# Side-chain swaps in a minibinder against a HIT domain-containing protein

A surface that mixes greasy side chains with charges and exposed backbone poses a chemical problem: a binder must cover the nonpolar parts without leaving polar groups stripped of water and unpaired. The site studied here, on a eukaryotic HIT domain-containing protein, was such a surface, assembled from a helix, strands and loops.

Target sequence: MAGDPNEKTIFDKIVSGEMPSHKVYEDERVLAFKDVNPKAPTHILIIPKNKDGLSQLRLAQAPQHVELLGHLMCAIAKIAHEQNLGDYRIVINDGPGAGQSVYHLHAHLLAGRPLGWPPG

Starting binder, 72 residues: GLKPEELRRLIEEEAKKMSPNKRELLEVAAEWLLKKGPSPETGLEKALRFAKGLRKVPPEDIYEYQFEFFSQ

This is the structural model for those sequences.
Amino acid sequence: MAGDPNEKTIFDKIVSGEMPSHKVYEDERVLAFKDVNPKAPTHILIIPKNKDGLSQLRLAQAPQHVELLGHLMCAIAKIAHEQNLGDYRIVINDGPGAGQSVYHLHAHLLAGRPLGWPPG
Amino acid sequence: GLKPEELRRLIEEEAKKMSPNKRELLEVAAEWLLKKGPSPETGLEKALRFAKGLRKVPPEDIYEYQFEFFSQ
Repeated sequence: MAGDPNEKTIFDKIVSGEMPSHKVYEDERVLAFKDVNPKAPTHILIIPKNKDGLSQLRLAQAPQHVELLGHLMCAIAKIAHEQNLGDYRIVINDGPGAGQSVYHLHAHLLAGRPLGWPPG
Repeated sequence: GLKPEELRRLIEEEAKKMSPNKRELLEVAAEWLLKKGPSPETGLEKALRFAKGLRKVPPEDIYEYQFEFFSQ
């Protein structure tokens, strides 16, 4: 069962400013901040500020979420350029078997070292 | 209470016992607490309390610790 789309998470408190975070990018729709337990020299989380029911990627629907998800991907590309990351990987985990632990859609942006294949 | 200078010293003592990632989080949190509190003393006292707990937290539990600490 997907996480409750209406339940607040730590990411909601980071967006609202009720918790500290190391923010690296923000616009009207997305927020990006450093992961506190990084798995690469660069490890940034990119999230929608309003999750719009997206506790998990599996809940995405066209056309409702297309614009938000497109914006998220473009924001990631912009962040990577602005941070001069070079090569990078994007990971979105869906569900506990893939390692999702916060049920607010988020992408992991990983860079700064060679990344193994296969992922995981 | 303790003066701000002494509180900063105590926070630095805790920070020296932390990984680089935890030290970065502590710096962000302390700055945030100083901006939000009614006084430097109050902000630094909370930062010291945060630091003491953060030092002991396993890396995989840092987000949960942060959530619990700042949900008061």

The binder faced the target with helices 2 and 4. Each variant carried one or more swaps in the binder and was compared with the working design, the best one found up to that point. Nothing was measured: the structures and all effects on binding came from computational prediction.

## G37→S

Binder G37 lay in a loop and had no lasting contact with the target. Swapping it for serine was predicted to boost binding, and the variant became the working design. Serine made no steady contact either, although binder N21 gained a hydrogen bond to the backbone of target V36, and binder Q66 settled against target I10. Any benefit was presumably indirect, perhaps through a less flexible loop.

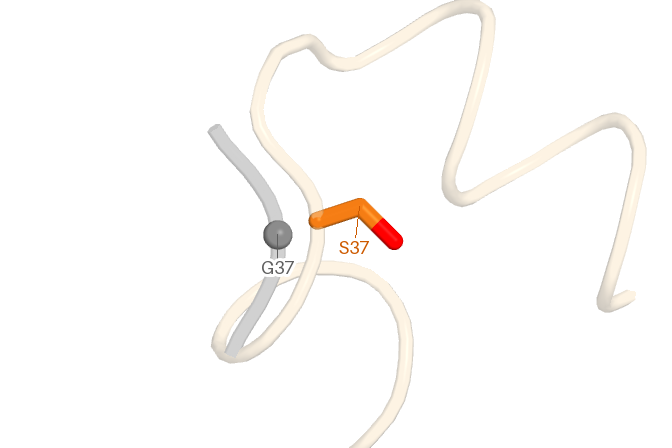
G37→S, with no target residue near enough to draw; in the close-ups, old side chains are gray, new ones orange and target residues blue. Each close-up shows one of several predicted models, with close polar atoms joined by dashes; the text follows the consensus of the predictions, so the two can differ.

## N21→M

In helix 2, N21 rested on target P38 and hydrogen-bonded to the backbone of target V36. With methionine there, computed binding went down. M21 still touched P38, but its side chain could not donate a hydrogen bond, and leaving that stretch of backbone unpaired probably accounted for the loss.

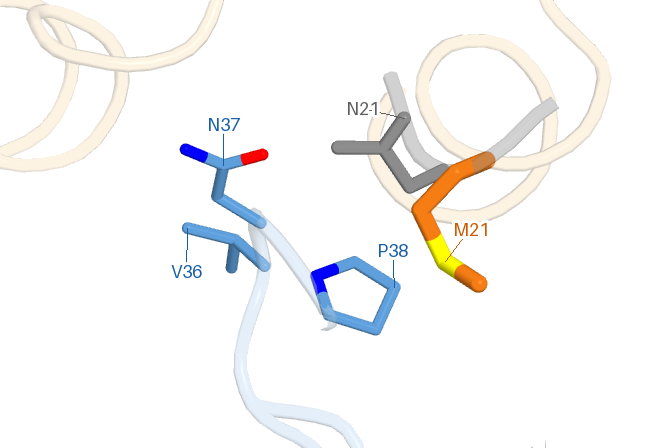
N21→M beside target V36, N37 and P38.

## A29→W

The small helix 2 residue A29, which lay against target P20, was replaced by tryptophan. The predicted effect was negative. No reliable binding arrangement emerged, so the new contacts could not be read, but an indole was plausibly too bulky for a space that had held a methyl group.

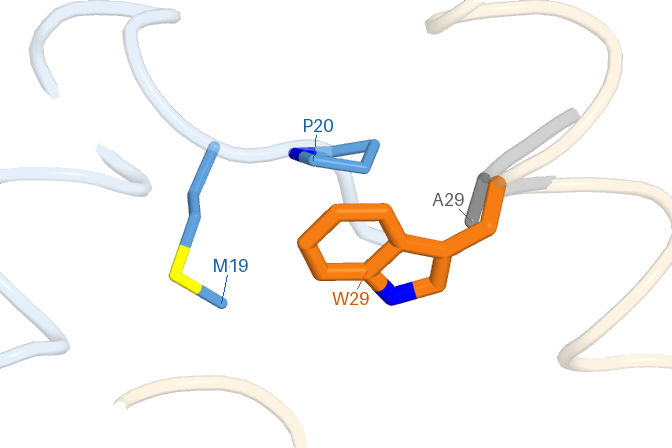
A29→W near target M19 and P20.

## E24→K

E24, on helix 2, formed a salt bridge with target K34, and both leaned on and hydrogen-bonded to target H22. Reversing its charge was predicted to diminish binding sharply. The complex could not be modelled with confidence. Most likely, lysine both removed the salt bridge and brought a repelling positive charge toward K34.

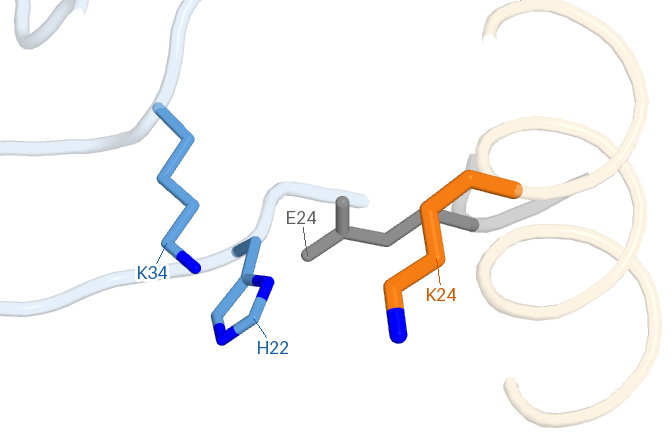
E24→K with target H22 and K34.

## Q66→E

From helix 4, Q66 touched target I10 and hydrogen-bonded to the backbone of target P20. Glutamate in its place was predicted to be harmful, and the binder's placement became uncertain. Although similar in shape, glutamate cannot donate a hydrogen bond to a carbonyl, and its charge would probably be costly to bury in these nonpolar surroundings.

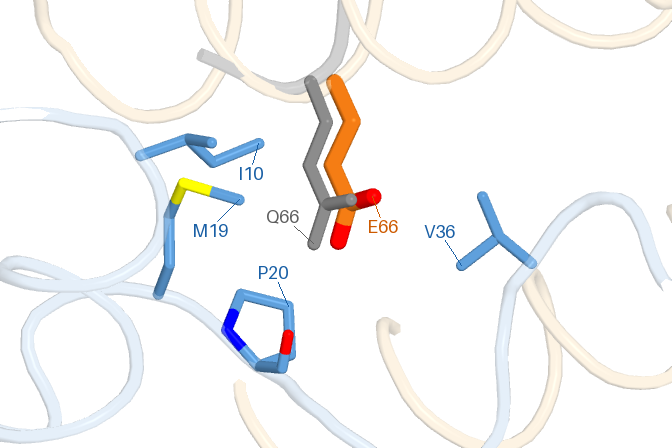
Q66→E among target I10, M19, P20 and V36.

## A29→I

This variant put isoleucine in place of A29, the alanine against target P20. Computed binding fell. I29 reached P20, but binder V28 lost its contact with that proline, and binder W32 lost its hydrogen bond to the backbone of target G17. As with tryptophan, added bulk seemed to be the trouble, here perhaps nudging the target loop away from helix 2.

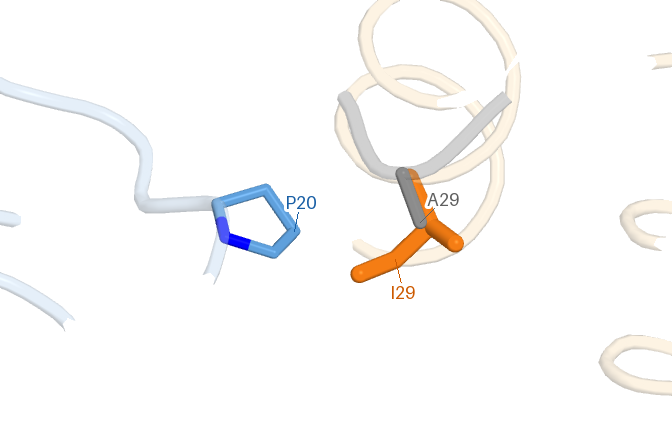
A29→I next to target P20.

## F70→Y

F70, in helix 4, covered target M19 and P20. Adding a hydroxyl to make tyrosine had a negative predicted effect. Without a dependable model the cause remained unclear, though a polar tip may have been poorly accommodated at this greasy contact.

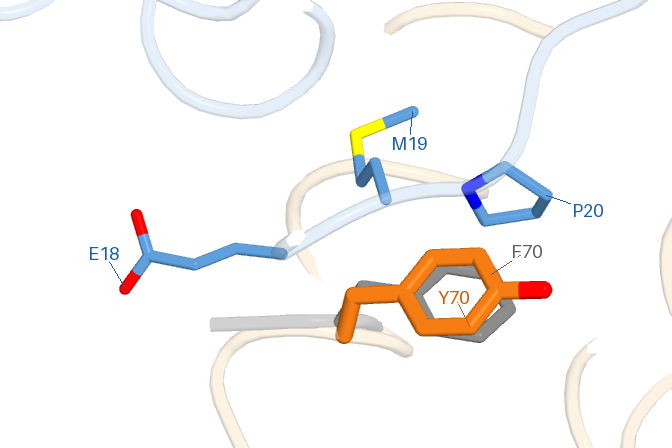
F70→Y beside target E18, M19 and P20.

## E24→L

Leucine replaced E24, the partner of target H22 and K34. The swap was predicted to diminish binding, and it yielded no trustworthy structure. Leucine could supply neither the hydrogen bond nor the salt bridge. Its milder penalty than lysine's suggested that losing the negative charge was costly and reversing it costlier still.

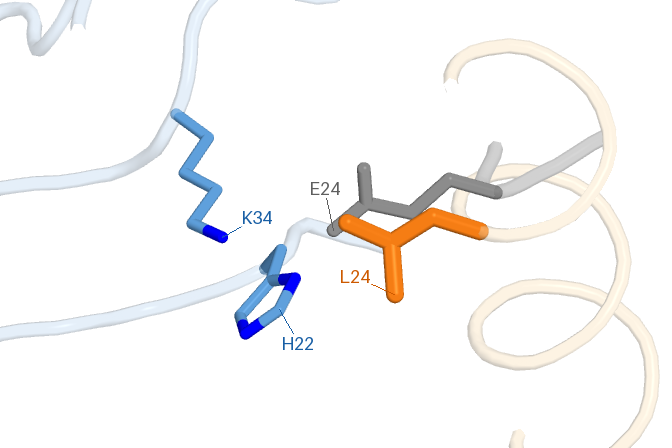
E24→L with target H22 and K34.

## Y63→W

Y63 projected from helix 4 onto target I10, F11, D35 and V36. When it was exchanged for tryptophan, computed binding went up, and the swap joined G37→S in the working design. W63 kept those neighbors, extended to target I14 and F33, and hydrogen-bonded to D35. The larger ring probably filled this hydrophobic hollow more completely while offering its NH to a polar partner at the rim.

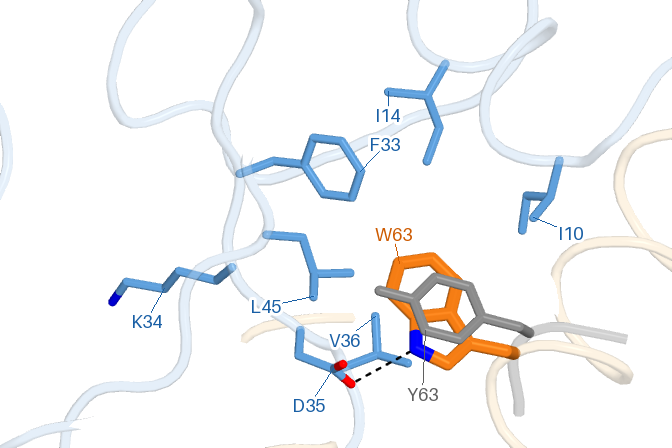
Y63→W among target I10, I14, F33, K34, D35, V36 and L45.

## W32→M

In helix 2, W32 lay across target E18, M19 and P20 and hydrogen-bonded to the backbone of target G17. Methionine was predicted to be harmful here. It touched the same side chains without making the hydrogen bond. Binder K36 took up bonding to G17, while binder E24 stopped packing against target H22. A flexible chain and a substitute donor apparently could not match a broad ring carrying its own NH.

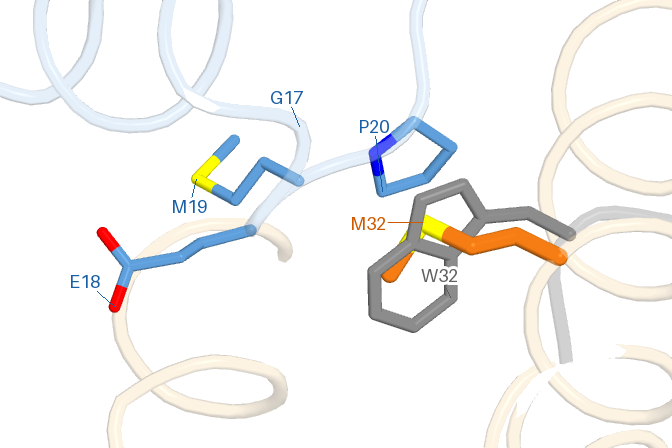
W32→M along target G17, E18, M19 and P20.

## E24→R, A29→Q, F67→A and F70→L

On helix 2, E24 paired with target H22 and K34, and A29 only grazed target P20. On helix 4, F67 contacted target I10, K13 and M19, and F70 covered M19 and P20. The predicted effect of swapping them together was strongly negative.

R24 stayed against H22 but put a positive charge near K34, and Q29 pressed on P20. A67 scarcely reached its neighbors, and L70 retained only M19. Binder W32 lost M19, binder W63 traded I14 for M19, and binder P59 lost its backbone bond to target N37. Repulsion and reduced aromatic coverage may both have contributed, but no single swap could be blamed.

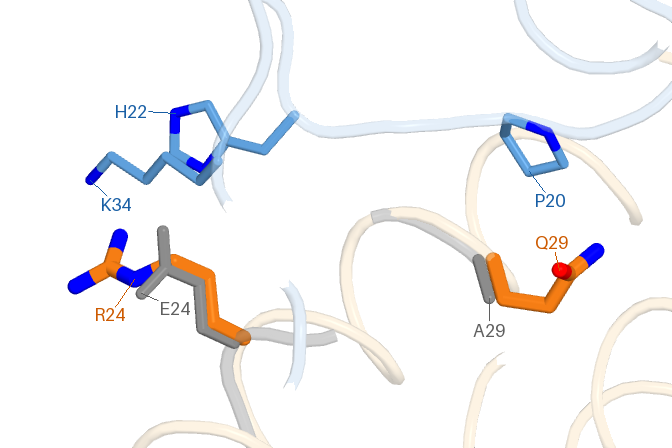
E24→R and A29→Q with target P20, H22 and K34.

## W32→L

Leucine was substituted for W32, which spanned the target loop from G17 to P20. Computed binding dropped. L32 held M19 and P20 but lost E18 and the bond to G17, and binder E24 came away from target H22. Together with the methionine result, this suggested that the position needed tryptophan's breadth or its donor, beyond simple hydrophobicity.

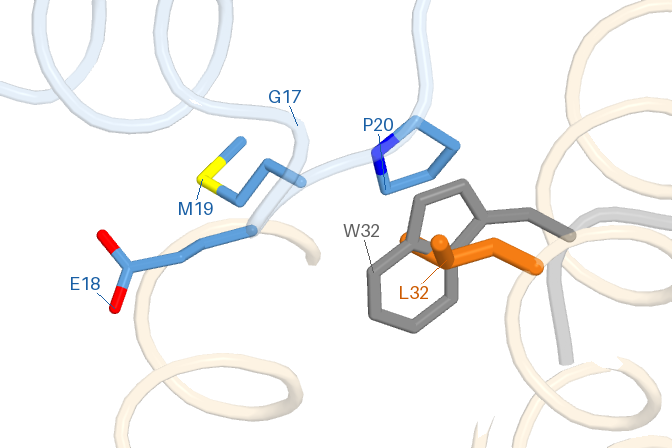
W32→L along target G17, E18, M19 and P20.

## N21→W, E24→Y, Q66→I and F70→Y

In the working design, N21 touched target P38, E24 engaged target H22 and K34, Q66 bonded to the backbone of target P20, and F70 lay on target M19 and P20. The combined swaps were predicted to diminish binding greatly, leaving no credible model of the complex. Removing E24 and introducing Y70 had each been unfavorable alone, but the contributions could not be separated here.

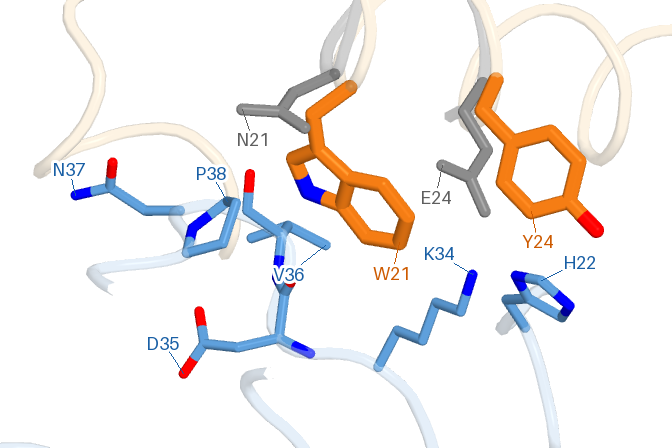
N21→W and E24→Y near target H22, K34, D35, V36, N37 and P38.

## V28→S, Q66→L, F67→Y and F70→V

V28, on helix 2, sat against target P20, S21 and H22. On helix 4, Q66 bonded to the P20 backbone, F67 touched target I10, K13 and M19, and F70 covered M19 and P20. With all of them swapped, computed binding went down steeply. The binder could not be placed reliably. Smaller side chains at 28 and 70 may have uncovered the region around P20, although the variant isolated none of its swaps.

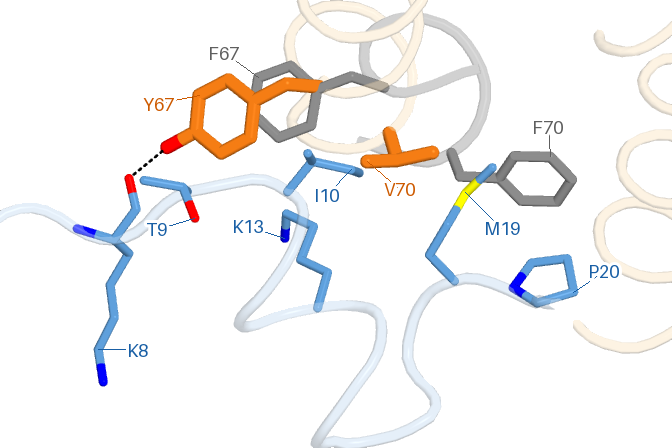
F67→Y and F70→V near target K8, T9, I10, K13, M19 and P20.

## Q66→M

Methionine replaced Q66, whose contact at this stage was its hydrogen bond to the backbone of target P20. The swap was predicted to be helpful and was carried forward. M66 gave up that bond and nestled against target M19. Elsewhere, binder E24, V28 and F67 stopped packing on target H22, P20 and M19, respectively, so the contacts did not fully explain the gain. Given the glutamate result, a neutral, flexible, nonpolar chain seemed to suit this environment.

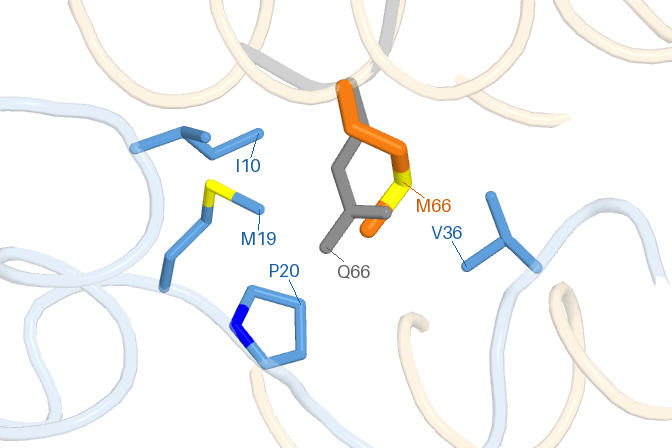
Q66→M among target I10, M19, P20 and V36.

## P59→G

P59, in helix 4, hydrogen-bonded through its backbone to target N37. Changing it to glycine was predicted to be harmless but no real help, and the working design kept proline. G59 made the same bond, and binder E24 regained its packing on target H22. A main-chain interaction evidently had little need of the proline ring.

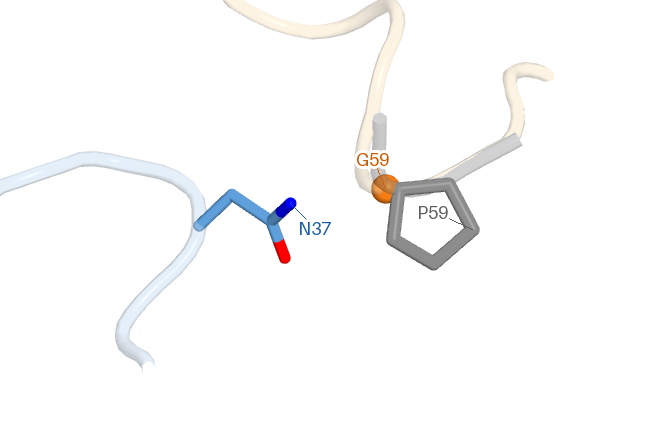
P59→G beside target N37.

## L25→F, W63→F, M66→F and F67→L

L25, on helix 2, touched target V36. W63 filled the hollow formed by target I10, I14, M19, F33, D35 and V36, bonding to D35, while M66 met M19 and F67 met target I10 and K13. This set of swaps was predicted to be very harmful.

F25 spread over target H22, K34, D35 and V36, and F66 reached M19 and P20. F63, however, touched only V36 and target V102, with no bond to D35, and L67 kept only I10. Vacating the hollow was a plausible cause, though the other swaps may have shared responsibility.

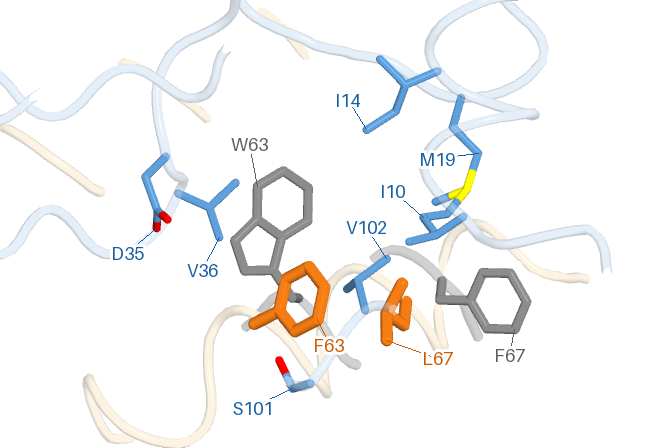
W63→F and F67→L with target I10, I14, M19, D35, V36, S101 and V102.

## N21→M, L25→N, P59→G and F67→Y

N21 touched target P38 and bonded to the backbone of target V36, against which L25 rested. P59 made its backbone bond to target N37, and F67 lay on target I10 and K13. The predicted effect of the combination was positive, and all its swaps entered the working design.

M21 kept P38, while N25 both packed on V36 and bonded to its backbone. G59 and Y67 preserved their predecessors' contacts, and binder M66 gained V36. N21→M had been unfavorable alone, so N25 may have compensated by taking over the lost hydrogen bond. That reading remained an inference, since L25→N was never tested separately.

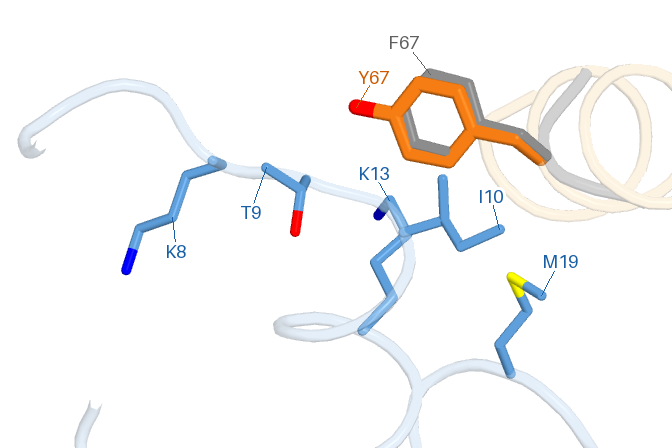
F67→Y near target K8, T9, I10, K13 and M19.

## The resulting design

The best design overall carried N21→M, L25→N, G37→S, P59→G, Y63→W, Q66→M and F67→Y. It was predicted to bind far better than the starting binder, and its interface was modelled with confidence.

Final sequence: GLKPEELRRLIEEEAKKMSPMKRENLEVAAEWLLKKSPSPETGLEKALRFAKGLRKVPGEDIWEYMYEFFSQ

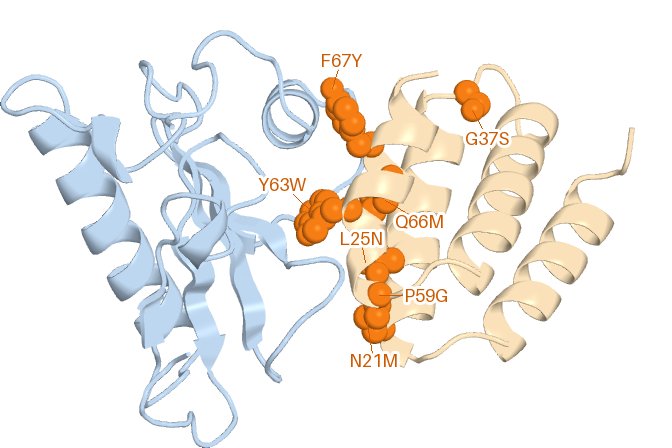
The whole final complex, with the target pale blue, the binder pale orange and side chains that differ from the start as orange spheres.

## What the target wanted from a binder

The predictions favored tryptophan at binder position 63, filling the hollow around target I10, I14 and F33 and bonding to D35, and at position 32, covering the target loop from G17 to P20. Position 24 called for glutamate opposite target H22 and K34. Methionine at 66 and phenylalanine at 70 suited the nonpolar surface around target M19, while the best design retained valine at 28 and an aromatic ring at 67. An asparagine able to bond to the target V36 backbone, from either 21 or 25, appeared useful. Position 59 accepted proline or glycine, and serine was preferred to glycine at 37, away from the interface.

The predictions argued against removing the negative charge at 24, and especially against reversing it. They also disfavored bulk at 29, aliphatic replacements at 32, a carboxylate at 66 and a hydroxyl on the ring at 70.